# Design review: an antibody Fv against L-dopachrome isomerase

Target, an L-dopachrome isomerase from Alphaproteobacteria: MPFLLIKTNIPLDKTMRETVLNQASTVIARTTGKPEKFIMVNVCSGEDLLFGAKSAPAVYMEMKSVGLSQGLVPVLSKALTEMIESRLQVPGNRIYIEFSSVPGHMWGYNGTTF

Starting Fv: VH: EVKLQESGPGLVAPSQSLSITCTVSGFSLTNNSVNWVRQPPGKGLEWLGMIRIYGSAKYNSALKSRLSISKDNSKSQVFLKMNSLQTDDTARYYCAREHFYSNTWIMDYWGQGTSVTVSS VL: DIELTQSPASLAVSLGQRATISCRASKSVFEVVFNEFFWYQQKPGQPPKLLIYLVSNRASGVPDRFWGSGSGTDFTLNIHPVEEEDAATYYCQHDYFTSATFGAGTKLEIK

Modelled complex:
């Protein structure tokens, strides 16, 4: 039940937005072993974003998931950073990711919780 | 009519620095990255590094300490500098455009390359 | 870093026959990297020309007689039927963490 939010100051066209959405979903599925049908990804491009007092290209991500283990966080951080750096050509030192593990009873789906 | 043209010194003495300019036309450096690749005579291709569309560079880890890649978008030029040349740096040096196509970046257009000989 | 081992180093094929060129990665790229795998053709005195991107997709203007396949650590380029203009050196290339790696090349000669 992962959700990934991607925010960037880079303006992305439709093709690049679709590539980022699809490839992020694939990375999460491969890394977590969770079925892709439960993975949601959102990309917000063209945002006002400052990092290190500079408006140079940067990316901020948040990943929330039911039952996200601590052992997976470094693997996810590396894989998501690699995908973003490769596709958007943003250096890894301008990419932040926050991870949150959520209890199932706090995650709603289809009118109920997990 | 995408075109890339490398221009370099031809002959360089050992321990000196190499500077090569890639002049591009038919595309913008703000939308396309550029790679540098070299080929020693009779040998294979070796990737040196690339300049990202936003101006940061990535280098071959084995050569990183000797390389610098930069660009000037307004002049449509990409620059390669390599320090501390040795005879095994003798090669043909290419620049290649990287264009986003079908979910990946492809090196679809290459310059003819410029020959650099490192000899005393 | 990933090393690419091409085999054979050279290959002689009669007109109309099939040429098969192999490229093996030193470790699997599947874990965290997409199938960023490419093939190039280089004729003497010319720069490399992109043939195949993402394992199996032909670049613009590349004839159907060229095709790529593979997964994991093992990738192939096939040419069938081989034509006279196919005499060249062929390179595989992989992208890993935005760094490119080339194979050593396979020289194809026409008998």

The site spans two helical stretches of the target, Thr15 to Arg30 and Lys78 to Leu88, and loops bearing Ile10, Pro57, Gln89 and Pro91. Numbering is sequential along each chain. Binder residues are marked heavy-chain or light-chain, and unmarked residues belong to the target.

All structures and binding effects here are computed, not measured. Each round mutates the working design, the best so far.

## The CDR3 loops and the Gln89 contacts

Round 1 combines heavy-chain Thr104→Val with light-chain Phe97→Arg, and predicted affinity rises above that of the starting Fv. The phenylalanine packs against Lys78 and Glu82, with a backbone hydrogen bond to the latter. Arginine instead lies along Glu82 and Glu85 and forms a salt bridge with Glu85, while light-chain Glu31 gains one with Lys78. Valine, like threonine, only grazes Arg87. A positive charge plausibly suits this acidic patch, though neither mutation is tested alone. Both are carried forward.

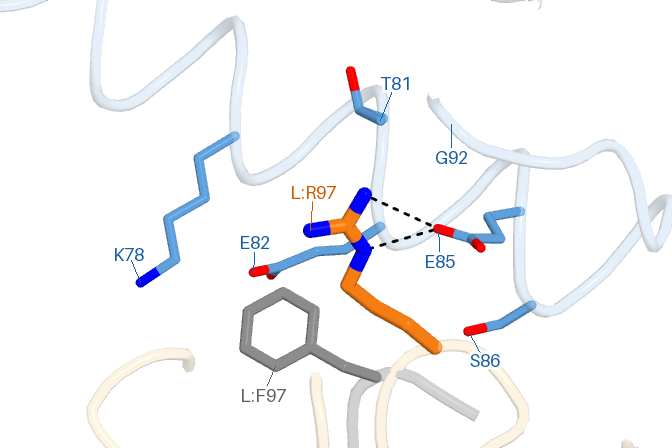
Light-chain Phe97→Arg, with the old side chain gray, the new one orange, and target residues including Lys78, Glu82 and Glu85 blue. The close-ups each come from a single predicted structure, whose polar contacts are dashed; the text goes by what most predictions agree on, which may be fewer bonds.

Round 2 makes heavy-chain Ser33→Asn and Asn103→Asp, best read as a predicted downgrade to binding. Both positions keep their hydrogen bonds, and the new asparagine adds packing against Gln89. However, heavy-chain Ile53 loses its hold on Gln89 and heavy-chain Arg52 leaves Pro91, suggesting that the cost falls on neighbouring contacts.

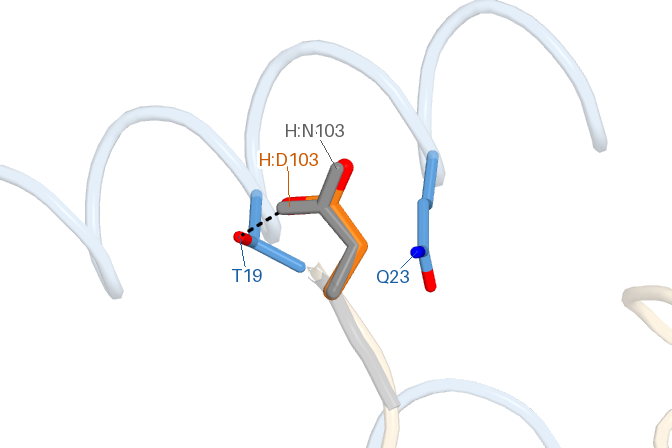
Heavy-chain Asn103→Asp beside target Thr19 and Gln23.

Carrying heavy-chain Ile53→Leu and light-chain Phe30→Asn in round 3, the binder roughly matches the working design in modelled strength. Leucine gives up packing against Gln89 but keeps the backbone hydrogen bond, and the light-chain position has no stable contact before or after. Neither mutation is kept.

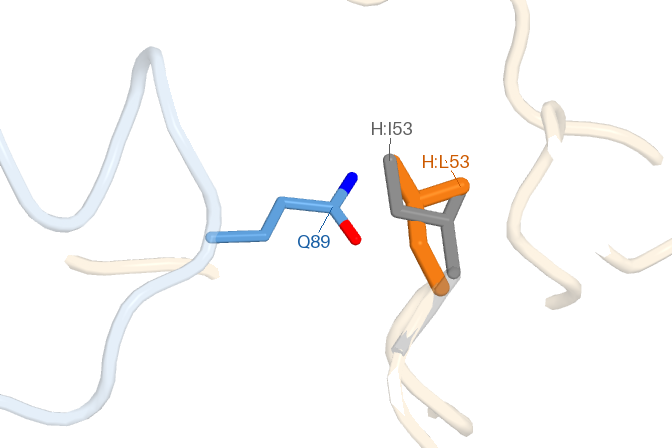
Heavy-chain Ile53→Leu next to target Gln89.

## Around Glu85 and Arg87

In round 4, the variant with heavy-chain Arg52→Asn and light-chain Val33→Gly sinks below the working design in predicted affinity. Asparagine bonds to the Gln89 backbone but lacks arginine's Glu85 salt bridge and Pro91 packing. Glycine trades packing against Val27 for a backbone hydrogen bond to Arg30. Heavy-chain Tyr54 gains contacts with Leu88 and Gln89 as heavy-chain Ile53 loses its packing. Either mutation could account for the net loss.

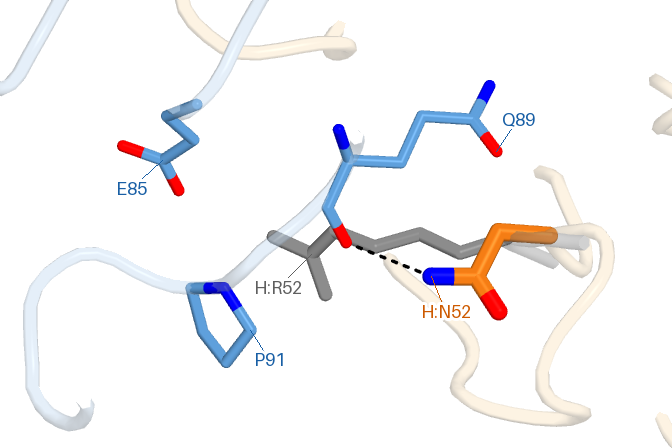
Heavy-chain Arg52→Asn with target Glu85, Gln89 and Pro91.

Round 5 pairs heavy-chain Phe100→His with light-chain Glu36→Trp, a large downgrade to predicted binding. In the working design, the phenylalanine rests against Met16, Thr19 and Arg87, and the glutamate pairs with Arg87. The variant cannot be placed reliably, so its contacts are unknown. A more polar ring and a bulky, uncharged replacement for the acid may together disrupt the surroundings of Arg87.

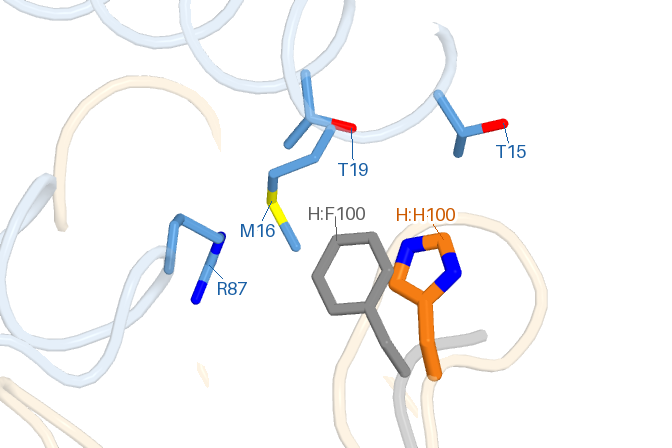
Heavy-chain Phe100→His, overlaid on the earlier design's pose, near target Met16, Thr19 and Arg87.

With heavy-chain Arg52→Lys and light-chain Thr98→Pro in round 6, the modelled interaction is weaker than the working design's. Lysine keeps the charge but contacts only Gln89, perhaps because it lacks arginine's reach and broad guanidinium group. Proline loses threonine's faint contact with Glu85 and Ser86. Elsewhere, light-chain Tyr96 releases Glu82, and heavy-chain Asn103 loses its hydrogen bond to Thr19.

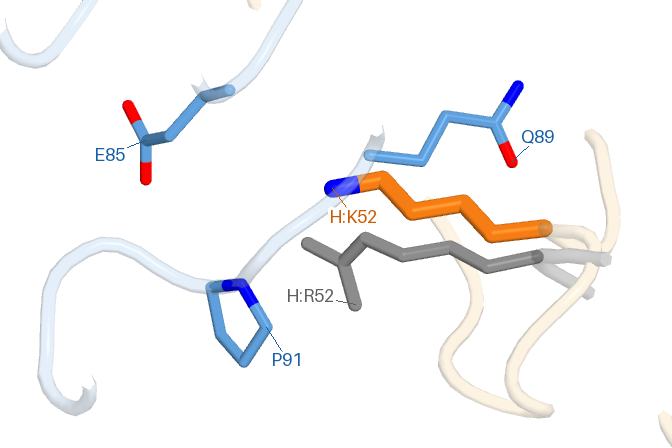
Heavy-chain Arg52→Lys beside target Glu85, Gln89 and Pro91.

Round 7 joins heavy-chain Ser33→Ile to heavy-chain Arg52→Lys, and predicted affinity falls far below the working design's. Both original residues contact Gln89, the serine through a hydrogen bond that an isoleucine side chain cannot make. Losing it may compound the effect of lysine, but no dependable bound structure emerges to confirm this.

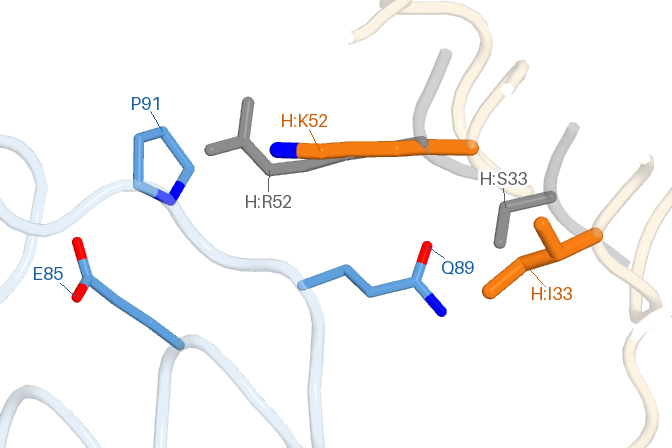
Heavy-chain Arg52→Lys and Ser33→Ile with target Glu85, Gln89 and Pro91.

## CDR-L3 and the end of the helix

Round 8 brings heavy-chain Asn103→Tyr and light-chain Thr98→Tyr, which amount to a predicted downgrade. The heavy-chain tyrosine keeps the packing and backbone bonds but drops the hydrogen bond to Thr19. The light-chain tyrosine settles against Glu85 and Ser86, while heavy-chain Arg52 loses Glu85 and Pro91. The large ring may be crowding that arginine.

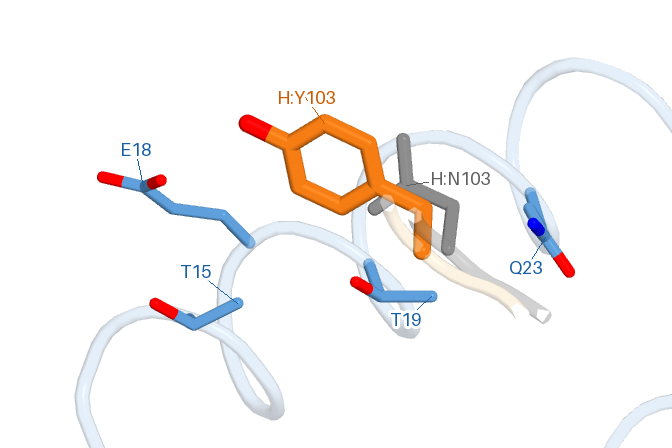
Heavy-chain Asn103→Tyr among target Thr15, Glu18, Thr19 and Gln23.

Carrying light-chain Val32→Phe and Thr98→Asn in round 9, the binder forms a far stronger predicted interaction than the working design. Where threonine only skims the helix, asparagine hydrogen-bonds to the Glu85 backbone and packs against Glu85 and Gln89. Light-chain Arg97 also gains a backbone bond to Ser86. The phenylalanine just brushes Glu82, where valine makes no lasting contact. The contacts point to a compact amide fitting the helix end, but the two effects are not separated. Both mutations join the working design.

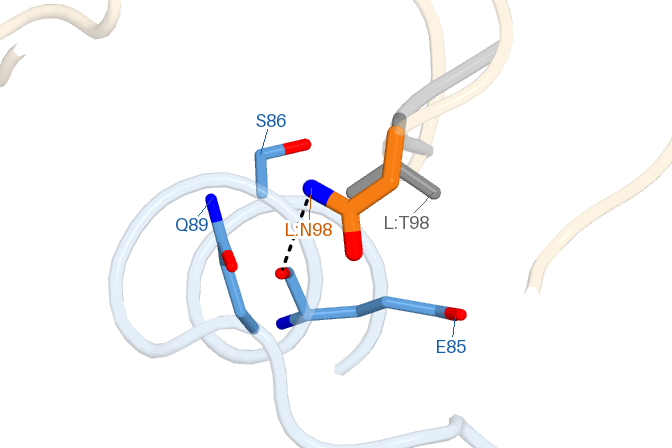
Light-chain Thr98→Asn beside target Glu85, Ser86 and Gln89.

## CDR-H2 and the Met16 patch

In round 10, heavy-chain Arg52→Asn and Ser56→Thr leave predicted affinity below that of the new working design. Asparagine again exchanges Glu85 and Pro91 for a bond to the Gln89 backbone, and threonine loses serine's slight touch on Pro91. The hydrogen bonds gained in round 9 also disappear, which may contribute.

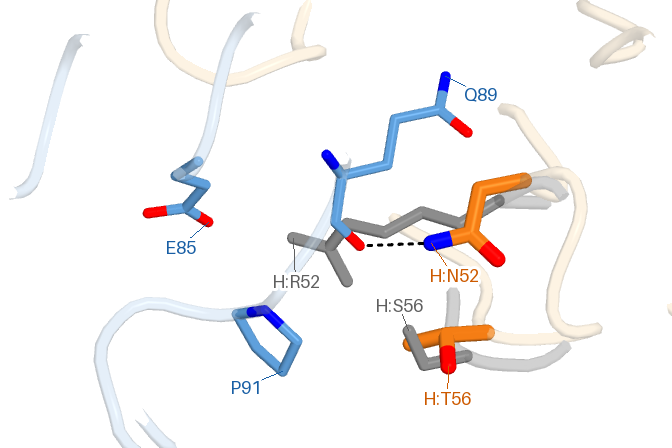
Heavy-chain Arg52→Asn and Ser56→Thr near target Glu85, Gln89 and Pro91.

Round 11 tries heavy-chain Phe100→Leu with light-chain Glu36→Asp, a downgrade to computed binding. Aspartate preserves the Arg87 salt bridge. Leucine keeps Met16 and picks up Thr15 but leaves Thr19 and Arg87, suggesting that a phenyl ring spans this patch better. The shorter acid may also carry a cost.

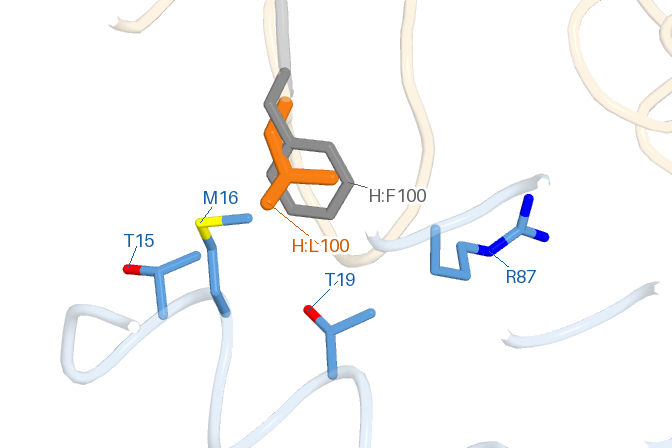
Heavy-chain Phe100→Leu with target Thr15, Met16, Thr19 and Arg87.

With heavy-chain Arg52→Asn and Lys58→Gly in round 12, the modelled interaction is far weaker than the working design's. Both original residues form salt bridges with Glu85, whereas asparagine only packs against Gln89 and glycine has no stable contact. Light-chain Arg97 also loses its packing against Glu82 and Glu85. Removing two positive charges around one acid plausibly explains the size of the drop.

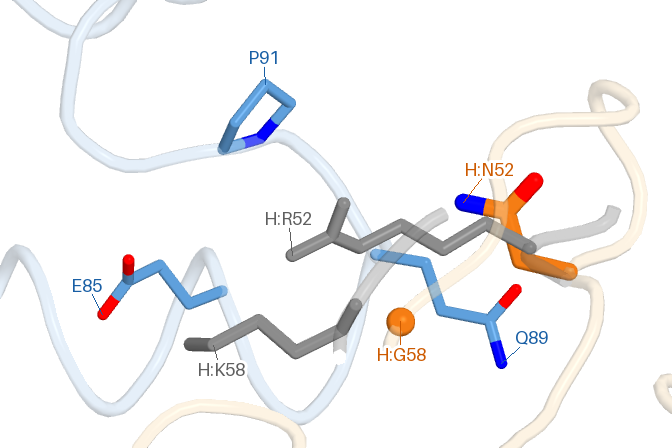
Heavy-chain Arg52→Asn and Lys58→Gly beside target Glu85, Gln89 and Pro91.

## The Gln23 face and the rim of the site

In round 13, the variant with light-chain Phe34→Leu and Tyr96→Arg stays about level with the working design in predicted affinity. Leucine retains Gln23 but loses Thr26, Val27 and Met83. Arginine replaces tyrosine's hydrogen bond and packing at Glu82 with a salt bridge, while approaching the like charge of Lys78. Gains and losses may cancel, and the pair is not kept.

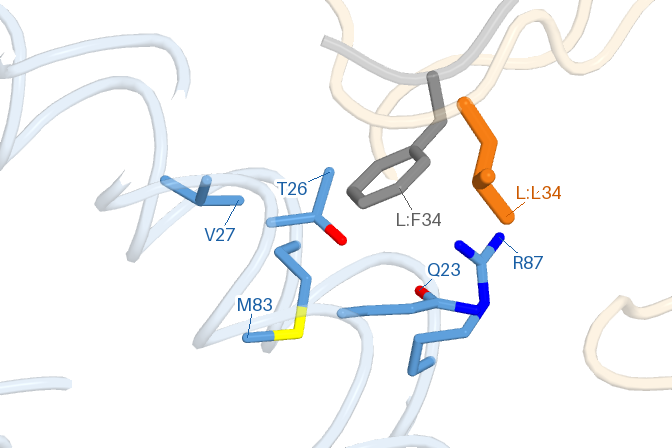
Light-chain Phe34→Leu among target Gln23, Thr26, Val27 and Met83.

Round 14 makes heavy-chain Tyr54→Phe and Asn103→Arg, roughly neutral for predicted binding. Phenylalanine covers Ile10 and Pro57 as tyrosine does, so the hydroxyl appears dispensable. Arginine loses Thr19 but preserves the backbone bonds to Gln23 and Arg87. The working design is unchanged.

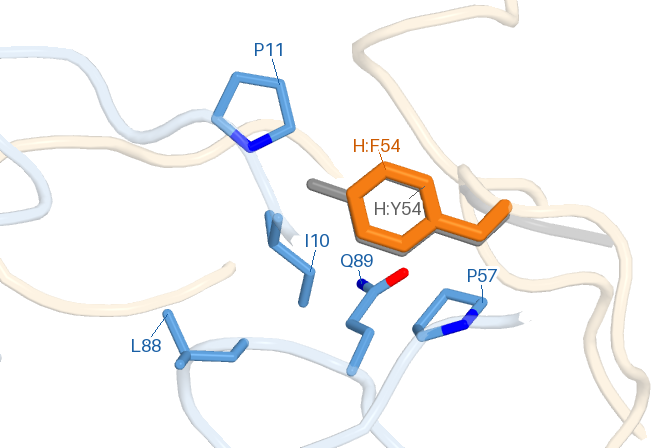
Heavy-chain Tyr54→Phe near target Ile10, Pro57, Leu88 and Gln89.

Carrying heavy-chain Ile53→Asn and Asn103→Leu in round 15, the binder is predicted to bind far more weakly than the working design. The new asparagine scarcely reaches Gln89, losing both packing and the backbone bond. Leucine still rests against Thr19 but makes none of the former hydrogen bonds. Heavy-chain Trp105 also loses its bond to Ser86, and light-chain Phe34 leaves Thr26. These backbone losses suggest that the loops sit differently.

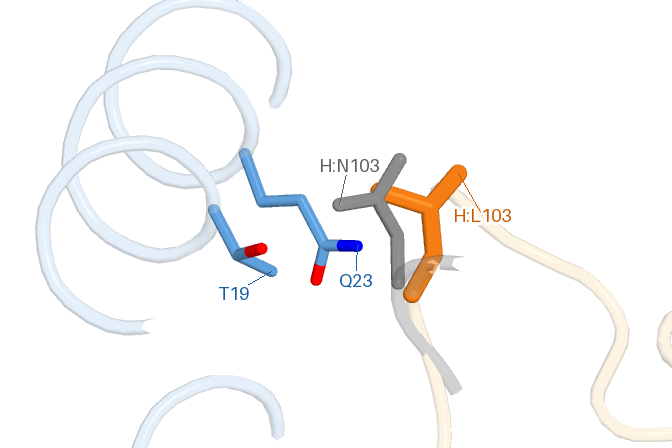
Heavy-chain Asn103→Leu beside target Thr19 and Gln23.

Round 16 combines heavy-chain Arg52→Asn with light-chain Glu31→Gln, and predicted affinity stays about level with the working design's. Their respective salt bridges to Glu85 and Lys78 give way to a bond to the Gln89 backbone and a faint touch on Ser86. Heavy-chain Tyr54 gains Leu88 and Gln89, and light-chain Phe32 gains Val27, though other contacts with Thr26, Ser86 and Gln89 lapse. The contacts do not clearly explain why losing the arginine is tolerated here. Neither mutation is kept.

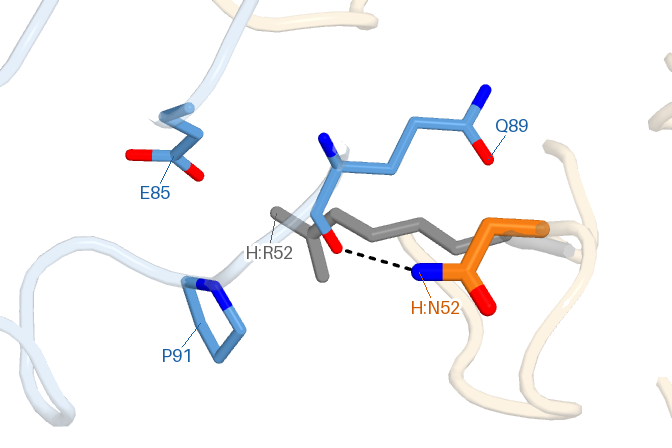
Heavy-chain Arg52→Asn shown with target Glu85, Gln89 and Pro91.

## The whole interface

The best design comes from round 9 and carries heavy-chain Thr104→Val with light-chain Val32→Phe, Phe97→Arg and Thr98→Asn. Its predicted binding is far better than the starting Fv's, and its interface is modelled with confidence.

Final Fv: VH: EVKLQESGPGLVAPSQSLSITCTVSGFSLTNNSVNWVRQPPGKGLEWLGMIRIYGSAKYNSALKSRLSISKDNSKSQVFLKMNSLQTDDTARYYCAREHFYSNVWIMDYWGQGTSVTVSS VL: DIELTQSPASLAVSLGQRATISCRASKSVFEFVFNEFFWYQQKPGQPPKLLIYLVSNRASGVPDRFWGSGSGTDFTLNIHPVEEEDAATYYCQHDYRNSATFGAGTKLEIK

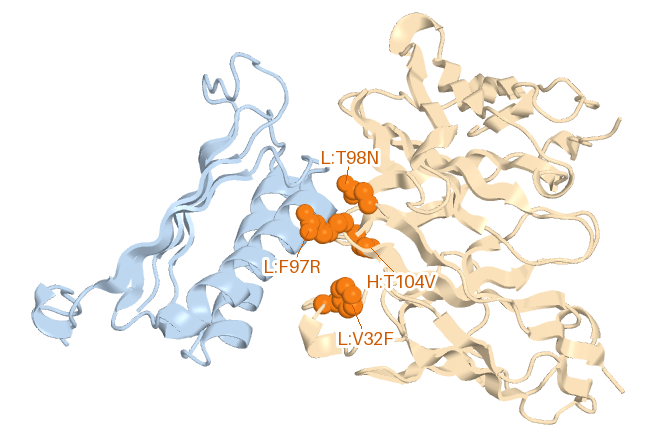
The final complex, with the target pale blue, the binder pale orange and side chains that differ from the start as orange spheres.

The predictions favor positive charge around Glu85, supplied by heavy-chain Arg52 and Lys58 and light-chain Arg97, and an acid facing Arg87 at light-chain position 36. At light-chain position 98 they favor a compact amide that reaches the Glu85 backbone. Gln89 is held by a small hydrogen-bonding residue, heavy-chain Ser33, and by packing from heavy-chain Ile53 and Trp105. Phenylalanine suits heavy-chain position 100, and either tyrosine or phenylalanine serves at heavy-chain position 54. Heavy-chain positions 53 and 103 accept some substitutions that preserve their backbone bonds, though preserving them is no guarantee.

Because the mutations come in pairs, these single-position preferences remain inferences. The predictions argue against lysine at heavy-chain position 52 and against proline or tyrosine at light-chain position 98. They argue most strongly against stripping several charges from around Glu85, disrupting both the ring and the acid beside Arg87, or replacing the polar heavy-chain Ser33 or Asn103 with an aliphatic residue while also altering CDR-H2.